# Substitutions in a nanobody against MinC

The target is the septum site-determining protein MinC from Rhodospirillales.

Target sequence: MPAAEPAPAATPPDFRGSGRNAMLVTQPVRSGSRIYAEGADLIIIGTVSSGAEVIADGNIHVYGALRGRAVAGANENPEARIFAMNFDPELIAIAGLYAVREGLHGAPIGRAVQARLDGDALHFEKL

Starting nanobody, numbered sequentially rather than by an antibody scheme: EVQLLESGGGLVQPGGSLRLSCAASGFNFKIYYMSWVRQAPGKGPEWVSAIDPITGTADYADSVKGRFTISRDNSKNTLYLQMNSLRAEDTAVYYCAKSDSPNPYDVDYRGQGTLVTVSS

Modelled complex:
Amino acid sequence: MPAAEPAPAATPPDFRGSGRNAMLVTQPVRSGSRIYAEGADLIIIGTVSSGAEVIADGNIHVYGALRGRAVAGANENPEARIFAMNFDPELIAIAGLYAVREGLHGAPIGRAVQARLDGDALHFEKL
Amino acid sequence: EVQLLESGGGLVQPGGSLRLSCAASGFNFKIYYMSWVRQAPGKGPEWVSAIDPITGTADYADSVKGRFTISRDNSKNTLYLQMNSLRAEDTAVYYCAKSDSPNPYDVDYRGQGTLVTVSS
Repeated sequence: MPAAEPAPAATPPDFRGSGRNAMLVTQPVRSGSRIYAEGADLIIIGTVSSGAEVIADGNIHVYGALRGRAVAGANENPEARIFAMNFDPELIAIAGLYAVREGLHGAPIGRAVQARLDGDALHFEKL
Repeated sequence: EVQLLESGGGLVQPGGSLRLSCAASGFNFKIYYMSWVRQAPGKGPEWVSAIDPITGTADYADSVKGRFTISRDNSKNTLYLQMNSLRAEDTAVYYCAKSDSPNPYDVDYRGQGTLVTVSS
């Protein structure tokens, strides 16, 4: 009698990701300043002031208040996200899609938030 | 290395038009404020126009508003200035400029310039 063929093993989820550099900024980003993390995520320990701009090809993490402009996925990466502990930006952009303060109607202003792109729209969720 | 190369200048009669181009390389063009600055003979630099890289919003000096149009083509890494209704006082070397800050009036890099002469 031929043996029953064993069922193929279920493939486990692949939780491995590609490595990505991160630029760490441990001081406030003041009005009139601009930071660009080329080819990298940007991690900010501090405030991004009104009139400042922070840009990354990858994700942006603001462990502090985000009051200025934040631009993630700047080299056409729609999977990039922006995280802020106190979300009050002048502008959010991911992969070329942007919203200014007047367009942030449903966003939880002043709260911990993630911003992400879902199709043609920016979505804002409490953390 | 940041490179900015202006072209399209020349001699034109008053009331005429010219289109300036600026080829950019050595940086991620699409995320930077780009601007035009001009310098007439014997005078200091004068900011002309800038374009917000994220929103596409353009701003102009009062002296050129309504006559000049700034634009950019990110697929070609090229900045443009369409100049209409030219006047003698528009005679200047026109420079393409890049700002490293969110301030459109800052000029951190500029090209060699292209000469525009408006003369009968």

All structures and outcomes here are computed predictions, and none has been tested experimentally.

## Round 1: Ile31 to Val, Pro102 to Val

Computed binding goes up with this pair of nanobody substitutions. In CDR1, Val31 keeps isoleucine's backbone hydrogen bond to MinC Arg34 and its packing against MinC Tyr36 and Ile55. In CDR3, Pro102 lies against target Gly32, Ser33, Arg34 and Glu53, whereas Val102 keeps only Gly32.

Nearby, binder Asn28 gains a hydrogen bond to the target's Ala74 backbone, Lys30 settles against target Glu76, and Tyr32 trades its hydrogen bond to Arg34 for packing on Tyr36. CDR1 may sit better, though neither substitution can be credited alone. This design becomes the parent.

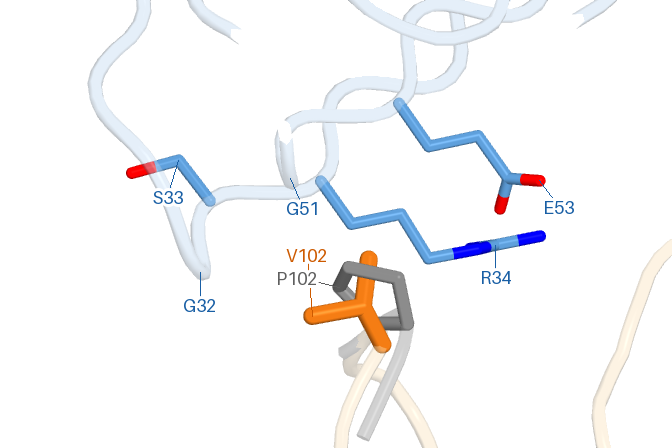
Pro102 to Val, with the old side chain gray, the new one orange, and target Gly32, Ser33, Arg34 and Glu53 blue. The close-ups each come from a single predicted structure, whose polar contacts are dashed; the text goes by what most predictions agree on, which may be fewer bonds.

## Round 2: Asp52 to Thr, Ile54 to Val

Predicted affinity is far lower after these CDR2 changes, so the parent stays. In the parent, Asp52 forms a salt bridge with MinC Arg69, and Ile54 rests on a hydrophobic patch of MinC Val71, Leu91 and Tyr98. The variant cannot be placed reliably on the target. Removing the charge while shortening the hydrophobic side chain plausibly weakens both anchors.

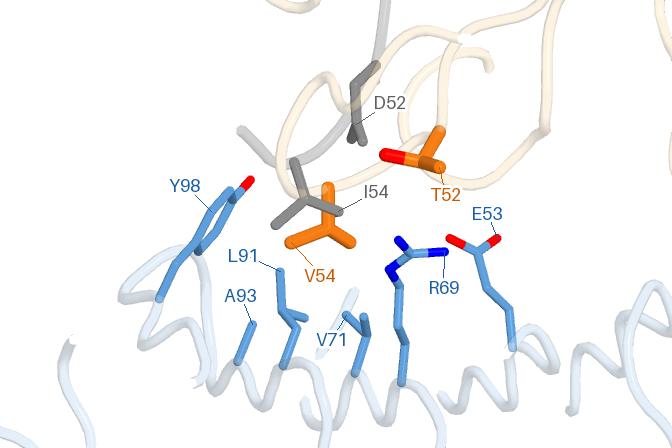
Asp52 to Thr and Ile54 to Val, with target Arg69, Val71, Leu91 and Tyr98.

## Round 3: Lys30 to Arg, Asn103 to Asp, Asp108 to Gly

Together, these substitutions are predicted to be helpful, and all are carried forward. The parent's Lys30 lies against MinC Glu76, and Arg30 keeps that contact while forming a salt bridge through its guanidinium group. Meanwhile, binder Asp100 loses a salt bridge to MinC Arg34. CDR3 positions 103 and 108 have no lasting target contact before or after, so the gain could come from the arginine or from an indirect effect on CDR3.

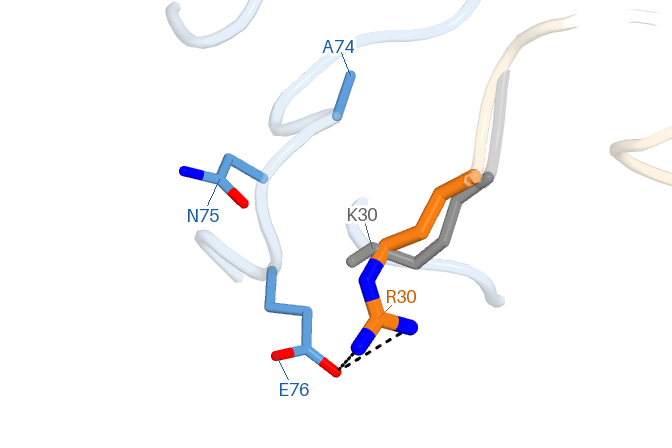
Lys30 to Arg beside target Ala74, Asn75 and Glu76.

## Round 4: Asn28 to Val, Tyr32 to Asp, Asp100 to Trp

Computed binding drops sharply, and the parent is kept. Val28 touches MinC Tyr36 and Glu38 but cannot reproduce asparagine's hydrogen bonds to Tyr36 and the Ala74 backbone. Binder Asp32 forms a salt bridge with MinC Arg34, giving up the aromatic ring's packing on Arg34 and Tyr36. Trp100, like the aspartate, only grazes Arg34.

Binder Arg30 also leaves target Glu76 for Asp57, Ala74 and Asn75. The new charge pairs apparently do not make up for what CDR1 loses.

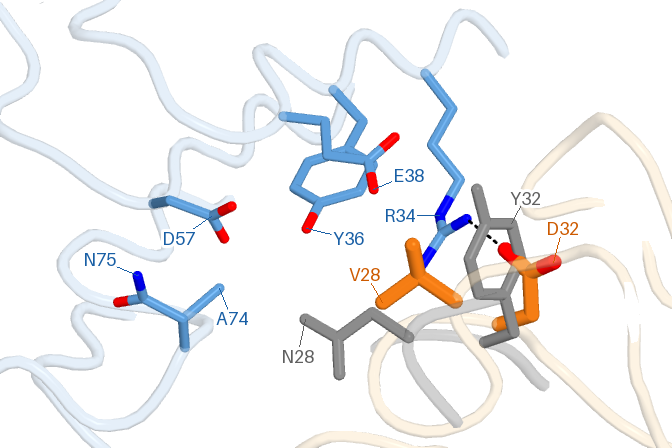
Asn28 to Val and Tyr32 to Asp, with target Arg34, Tyr36, Glu38 and Ala74.

## Round 5: Val31 to Ile, Ser101 to Thr

This pair is predicted to be harmful and is not kept. Ile31 makes the same contacts as valine, and binder residue 101 only brushes MinC Arg34 in either form. Binder Asn28, however, stops packing against MinC Tyr36. The larger isoleucine may nudge CDR1, although the threonine could also contribute.

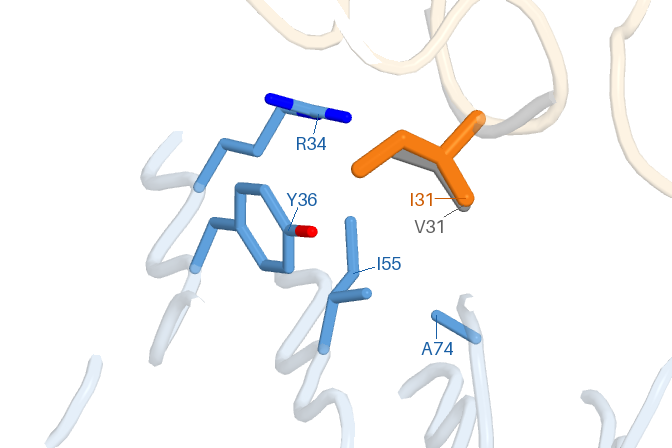
Val31 to Ile among target Arg34, Tyr36, Ile55 and Ala74.

## Round 6: Asp52 to Glu, Ile54 to Asp

Predicted affinity falls far below that of the parent, which stays. No dependable binding pose emerges, so any explanation rests on the parent's contacts. Glu52 keeps the charge that pairs with MinC Arg69 but has a longer reach. Asp54 would put a carboxylate against target Val71, Leu91 and Tyr98, where shedding its water is probably costly.

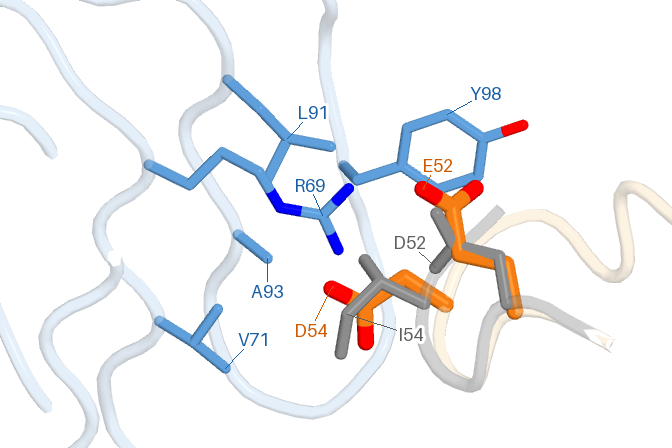
Asp52 to Glu and Ile54 to Asp, laid onto the parent's pose near target Arg69, Val71, Leu91 and Tyr98.

## Round 7: Val31 to Ile, Gly108 to Asp

Restoring these two starting residues sends computed binding steeply down, and the variant is dropped. Ile31 retains the contacts with MinC Arg34, Tyr36 and Ile55, and binder position 108 still has no steady partner. The contacts do not explain the loss. It is larger than in round 5, which also has Ile31, hinting that Gly108 matters indirectly, perhaps through the shape of CDR3.

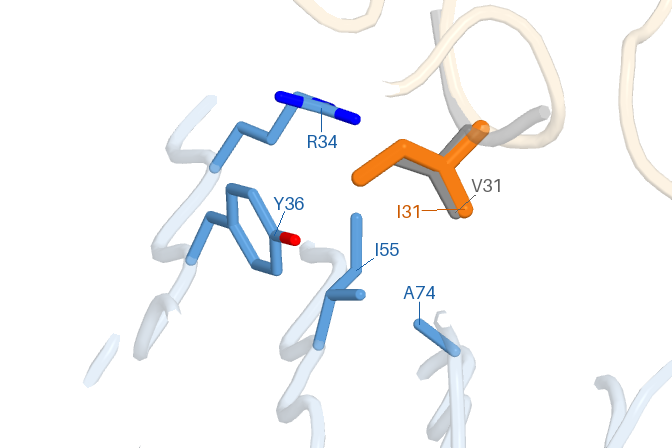
Val31 to Ile, with target Arg34, Tyr36, Ile55 and Ala74.

## Round 8: Arg30 to Gln, Asp52 to Ala, Asp100 to Ser

The combination is predicted to be very harmful, leaving the parent in place. It removes a charge from each CDR, and the model finds no convincing pose. Neither Gln30 nor Ala52 can form the parent's salt bridges, to MinC Glu76 and Arg69 respectively, while the replaced Asp100 only skims target Arg34. Lost charge pairing is a likely cause, but the effects cannot be separated.

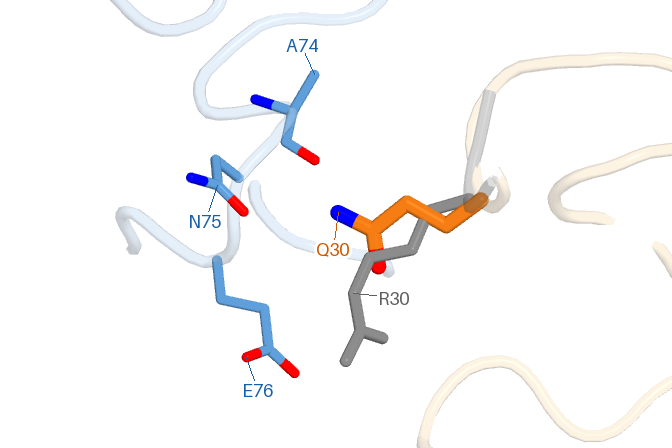
Arg30 to Gln, laid onto the parent's pose beside target Ala74, Asn75 and Glu76.

## Round 9: Arg30 to Phe, Val31 to Tyr, Tyr32 to Glu

Rewriting this stretch of CDR1 gives much lower predicted affinity, so the parent stands. The variant's placement is uncertain. Phe30 has no charge to offer MinC Glu76, Tyr31 may be too bulky for valine's place against MinC Tyr36 and Ile55, and Glu32 lacks the ring that lies against target Arg34 and Tyr36.

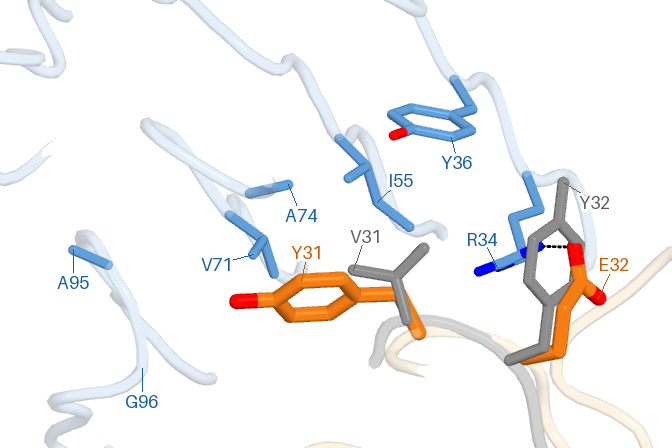
Val31 to Tyr and Tyr32 to Glu, with target Arg34, Tyr36, Ile55 and Val71.

## Round 10: Asn28 to Val, Arg30 to His, Thr55 to Tyr

Computed binding goes down by a wide margin, and none of these is kept. There is no trustworthy pose to inspect. Val28 lacks the amide that bonds to MinC Tyr36 and Ala74, and a mostly neutral His30 is unlikely to keep the salt bridge to target Glu76. In CDR2, tyrosine may crowd the spot where the small Thr55 meets MinC Tyr98.

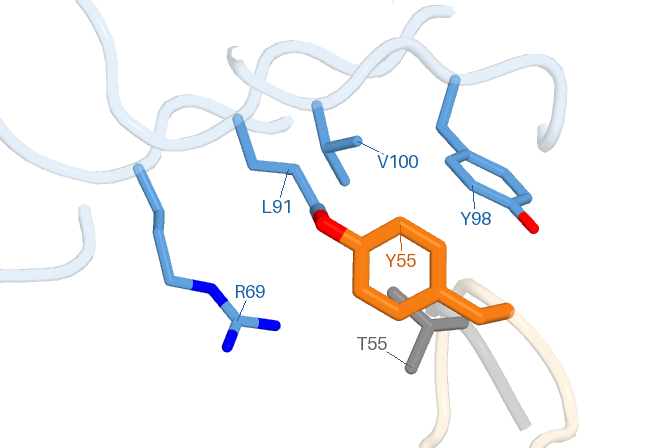
Thr55 to Tyr near target Arg69, Leu91, Tyr98 and Val100.

## Round 11: Arg30 to Asn, Tyr105 to Arg

Predicted affinity is higher, and this variant becomes the parent. Asn30 gives up arginine's packing and salt bridge with MinC Glu76, making only glancing contact with Glu76 and Ala74. In CDR3, neither Tyr105 nor Arg105 touches the target consistently. The contacts do not account for the gain, and either substitution could be responsible, but the Glu76 salt bridge is evidently dispensable in this design.

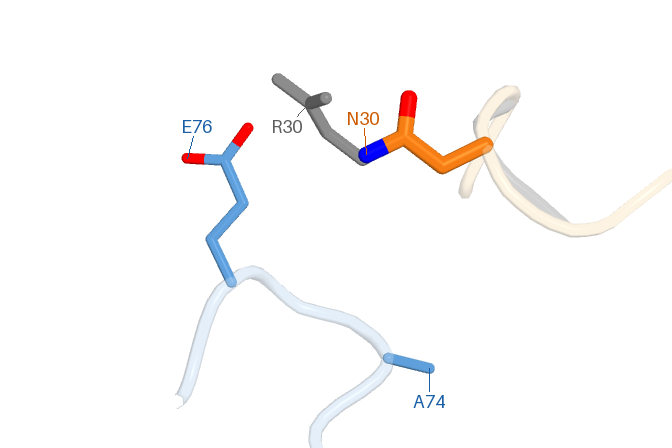
Arg30 to Asn beside target Ala74 and Glu76.

## Round 12: Asn30 to Lys, Val31 to Ile, Val102 to Pro

These returns to the starting sequence are predicted to be strongly harmful and are discarded. Lys30 gains a hydrogen bond to MinC Asn75 and a salt bridge to Glu76, and Ile31 keeps valine's contacts. Pro102 lies against target Gly32, Ser33 and Glu53, where this parent's Val102 meets Gly32 and Arg34.

Binder Asn28 loses its bond to the target's Ala74 backbone, and binder Tyr32 comes off MinC Tyr36. Both contacts appear in round 1 with the opposite changes, suggesting that one or both valines help seat CDR1.

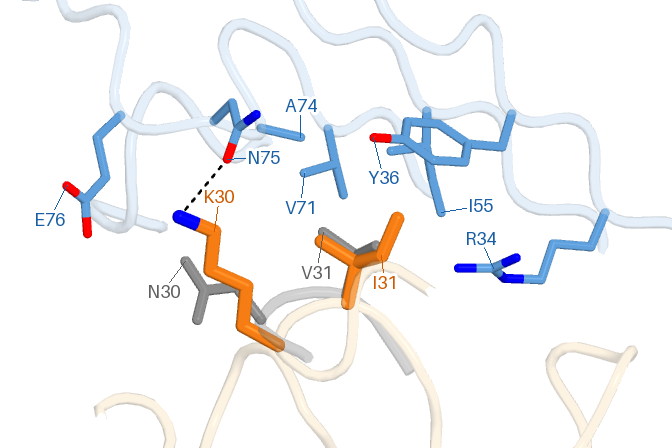
Asn30 to Lys and Val31 to Ile, with target Arg34, Tyr36, Ile55, Asn75 and Glu76.

## Round 13: Asn30 to Pro, Ser101 to Ile

A large fall in computed binding leaves the parent unchanged. Pro30 has no stable target contact, and Ile101 only grazes MinC Gly32 and Arg34. Binder Val102 gains a backbone-to-backbone hydrogen bond with target Gly32 and packing against Glu53, but Asn28 again loses its bond to MinC Ala74. Proline's restricted backbone may distort CDR1 enough to outweigh the new CDR3 contacts.

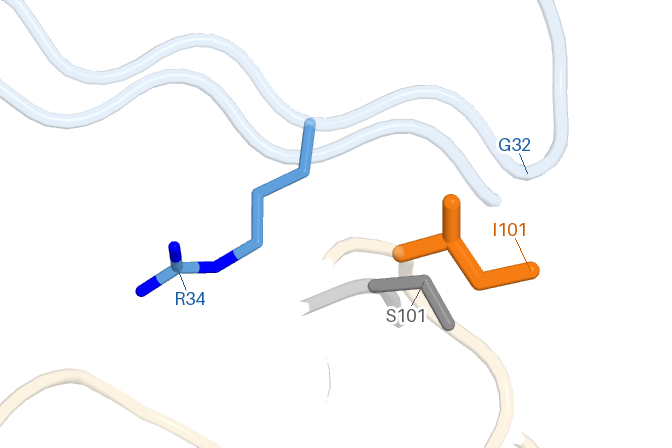
Ser101 to Ile next to target Gly32 and Arg34.

## Round 14: Asn30 to Arg, Asp100 to Leu

Predicted affinity is much lower, so the pair is dropped. Arg30 recovers its packing and salt bridge with MinC Glu76, while Leu100 loses aspartate's faint contact with MinC Arg34. Since Arg30 is tolerated in an earlier parent, suspicion falls partly on Leu100. Aspartate may support the loop or attract Arg34 at a distance, though this round does not isolate it.

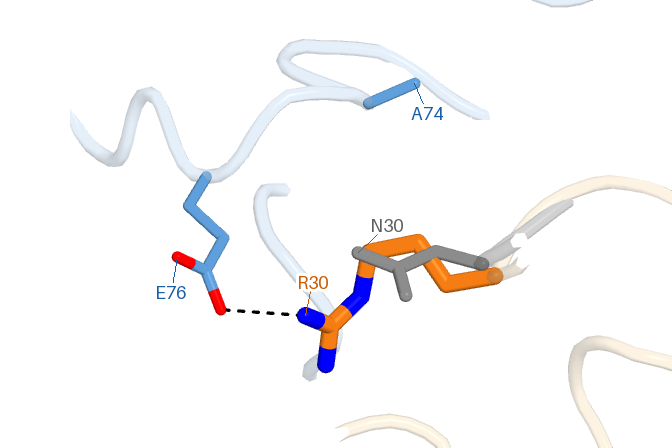
Asn30 to Arg beside target Ala74 and Glu76.

## Round 15: Asn28 to Leu, Asn30 to Leu

With both leucines in CDR1, computed binding goes far down and the parent is retained. Leu28 rests against MinC Ala74 and Asn75, losing asparagine's hydrogen bonds and its packing on Tyr36. Leu30 remains as peripheral as Asn30, and binder Val31 loses contact with target Ile55. Position 28 seems to need polar bonds that a hydrocarbon side chain cannot supply.

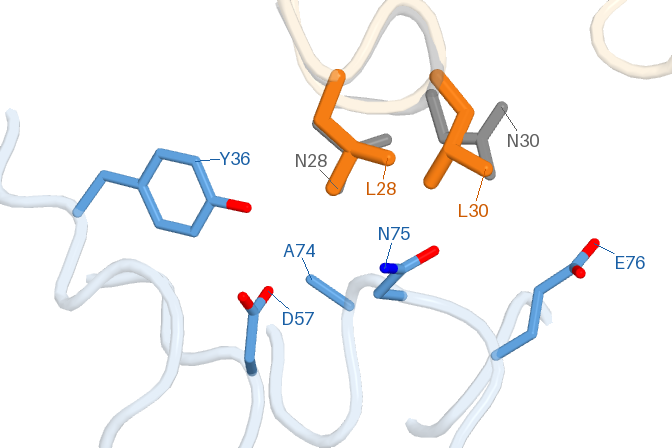
Asn28 to Leu and Asn30 to Leu, with target Tyr36, Ala74, Asn75 and Glu76.

## Round 16: Asp52 to Tyr, Ile54 to Val

These CDR2 substitutions are predicted to be very harmful and are not adopted. Tyr52 hydrogen-bonds to MinC Glu53 and Arg69 and leans on Glu53, but the salt bridge is gone. Val54 still reaches target Leu91 and Tyr98 but falls short of Val71. Neutral hydrogen bonds appear to be poor compensation for a charge pair and fuller hydrophobic packing.

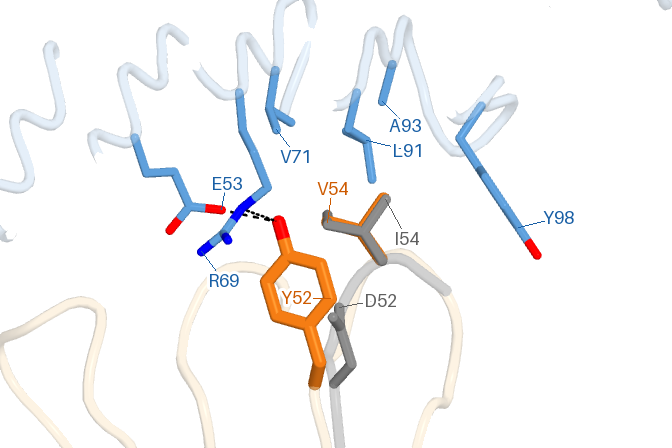
Asp52 to Tyr and Ile54 to Val, with target Glu53, Arg69, Val71, Leu91 and Tyr98.

## Round 17: Ile54 to Val, Thr55 to Ile

Computed binding goes down, and the parent stays. Val54 again loses MinC Val71, while the binder's new Ile55 meets target Tyr98 just as threonine does. The shorter side chain at 54 is a plausible cause. The loss is milder than in rounds 2 and 16, where Val54 accompanies a replacement of Asp52, which suggests that the aspartate matters in its own right.

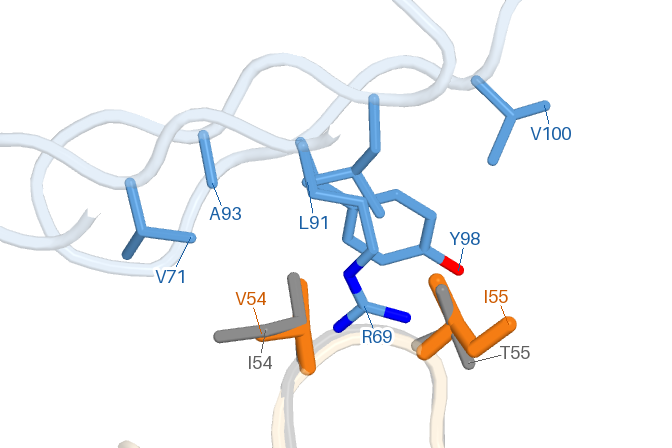
Ile54 to Val and Thr55 to Ile, with target Val71, Leu91, Tyr98 and Val100.

## Round 18: Asn30 to Thr, Asp100 to Thr

The two threonines give far lower predicted affinity and are not kept. Thr30 still brushes MinC Ala74 but no longer Glu76, and Thr100 loses the light touch on MinC Arg34. Such small contact changes do not explain so large a drop, although it fits an indirect role for binder Asp100.

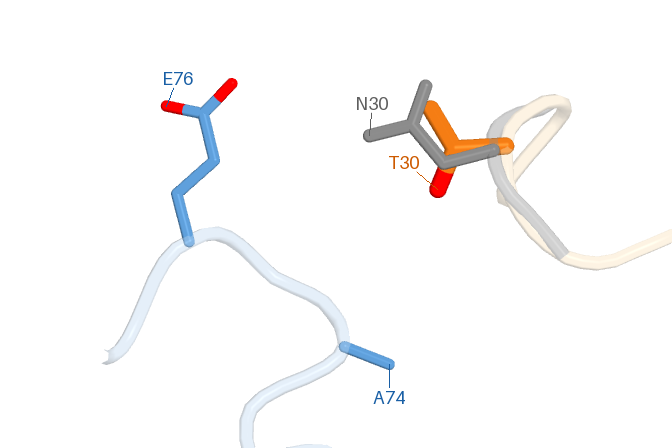
Asn30 to Thr beside target Ala74 and Glu76.

## The resulting design

The best design is the round 11 parent, with a confidently modelled interface and far higher predicted affinity than the start. Its net substitutions are Lys30 to Asn, Ile31 to Val, Pro102 to Val, Asn103 to Asp, Tyr105 to Arg and Asp108 to Gly.

Final sequence: EVQLLESGGGLVQPGGSLRLSCAASGFNFNVYYMSWVRQAPGKGPEWVSAIDPITGTADYADSVKGRFTISRDNSKNTLYLQMNSLRAEDTAVYYCAKSDSVDPRDVGYRGQGTLVTVSS

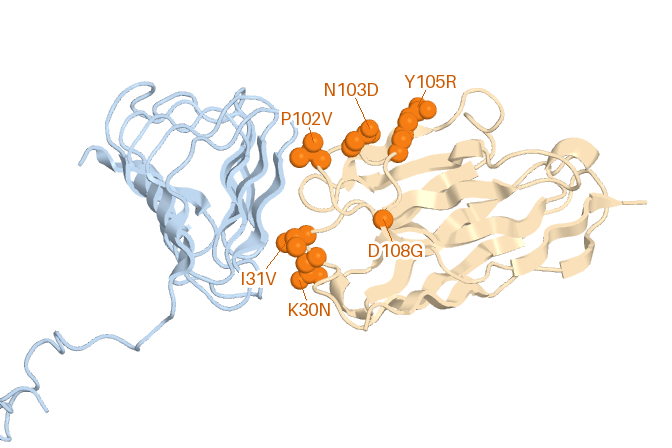
The whole final complex, with MinC pale blue, the nanobody pale orange, and side chains that differ from the start as orange spheres.

## What MinC wants from a binder

In CDR1, the predictions favor a close fit around target Arg34 and Tyr36. That means an amide at binder position 28 to hydrogen-bond with MinC Tyr36 and the Ala74 backbone, a compact valine at 31 against MinC Tyr36 and Ile55, and an aromatic ring at 32. A salt bridge from position 30 to target Glu76 is optional.

In CDR2, they favor aspartate at 52 opposite MinC Arg69, isoleucine at 54 to span MinC Val71, Leu91 and Tyr98, and a small threonine at 55 against Tyr98. In CDR3, the favored design has Val102 against target Gly32 and Arg34, and it keeps Asp100 and Gly108 despite little or no direct contact.

Because every round combines substitutions, these preferences are inferences. The predictions argue against hydrophobic replacements for Asn28, extra bulk at 31, a shorter or charged residue at 54, and replacing Asp52 or Asp100. They also disfavor gaining a salt bridge at the expense of CDR1's hydrogen bonds and packing around MinC Tyr36.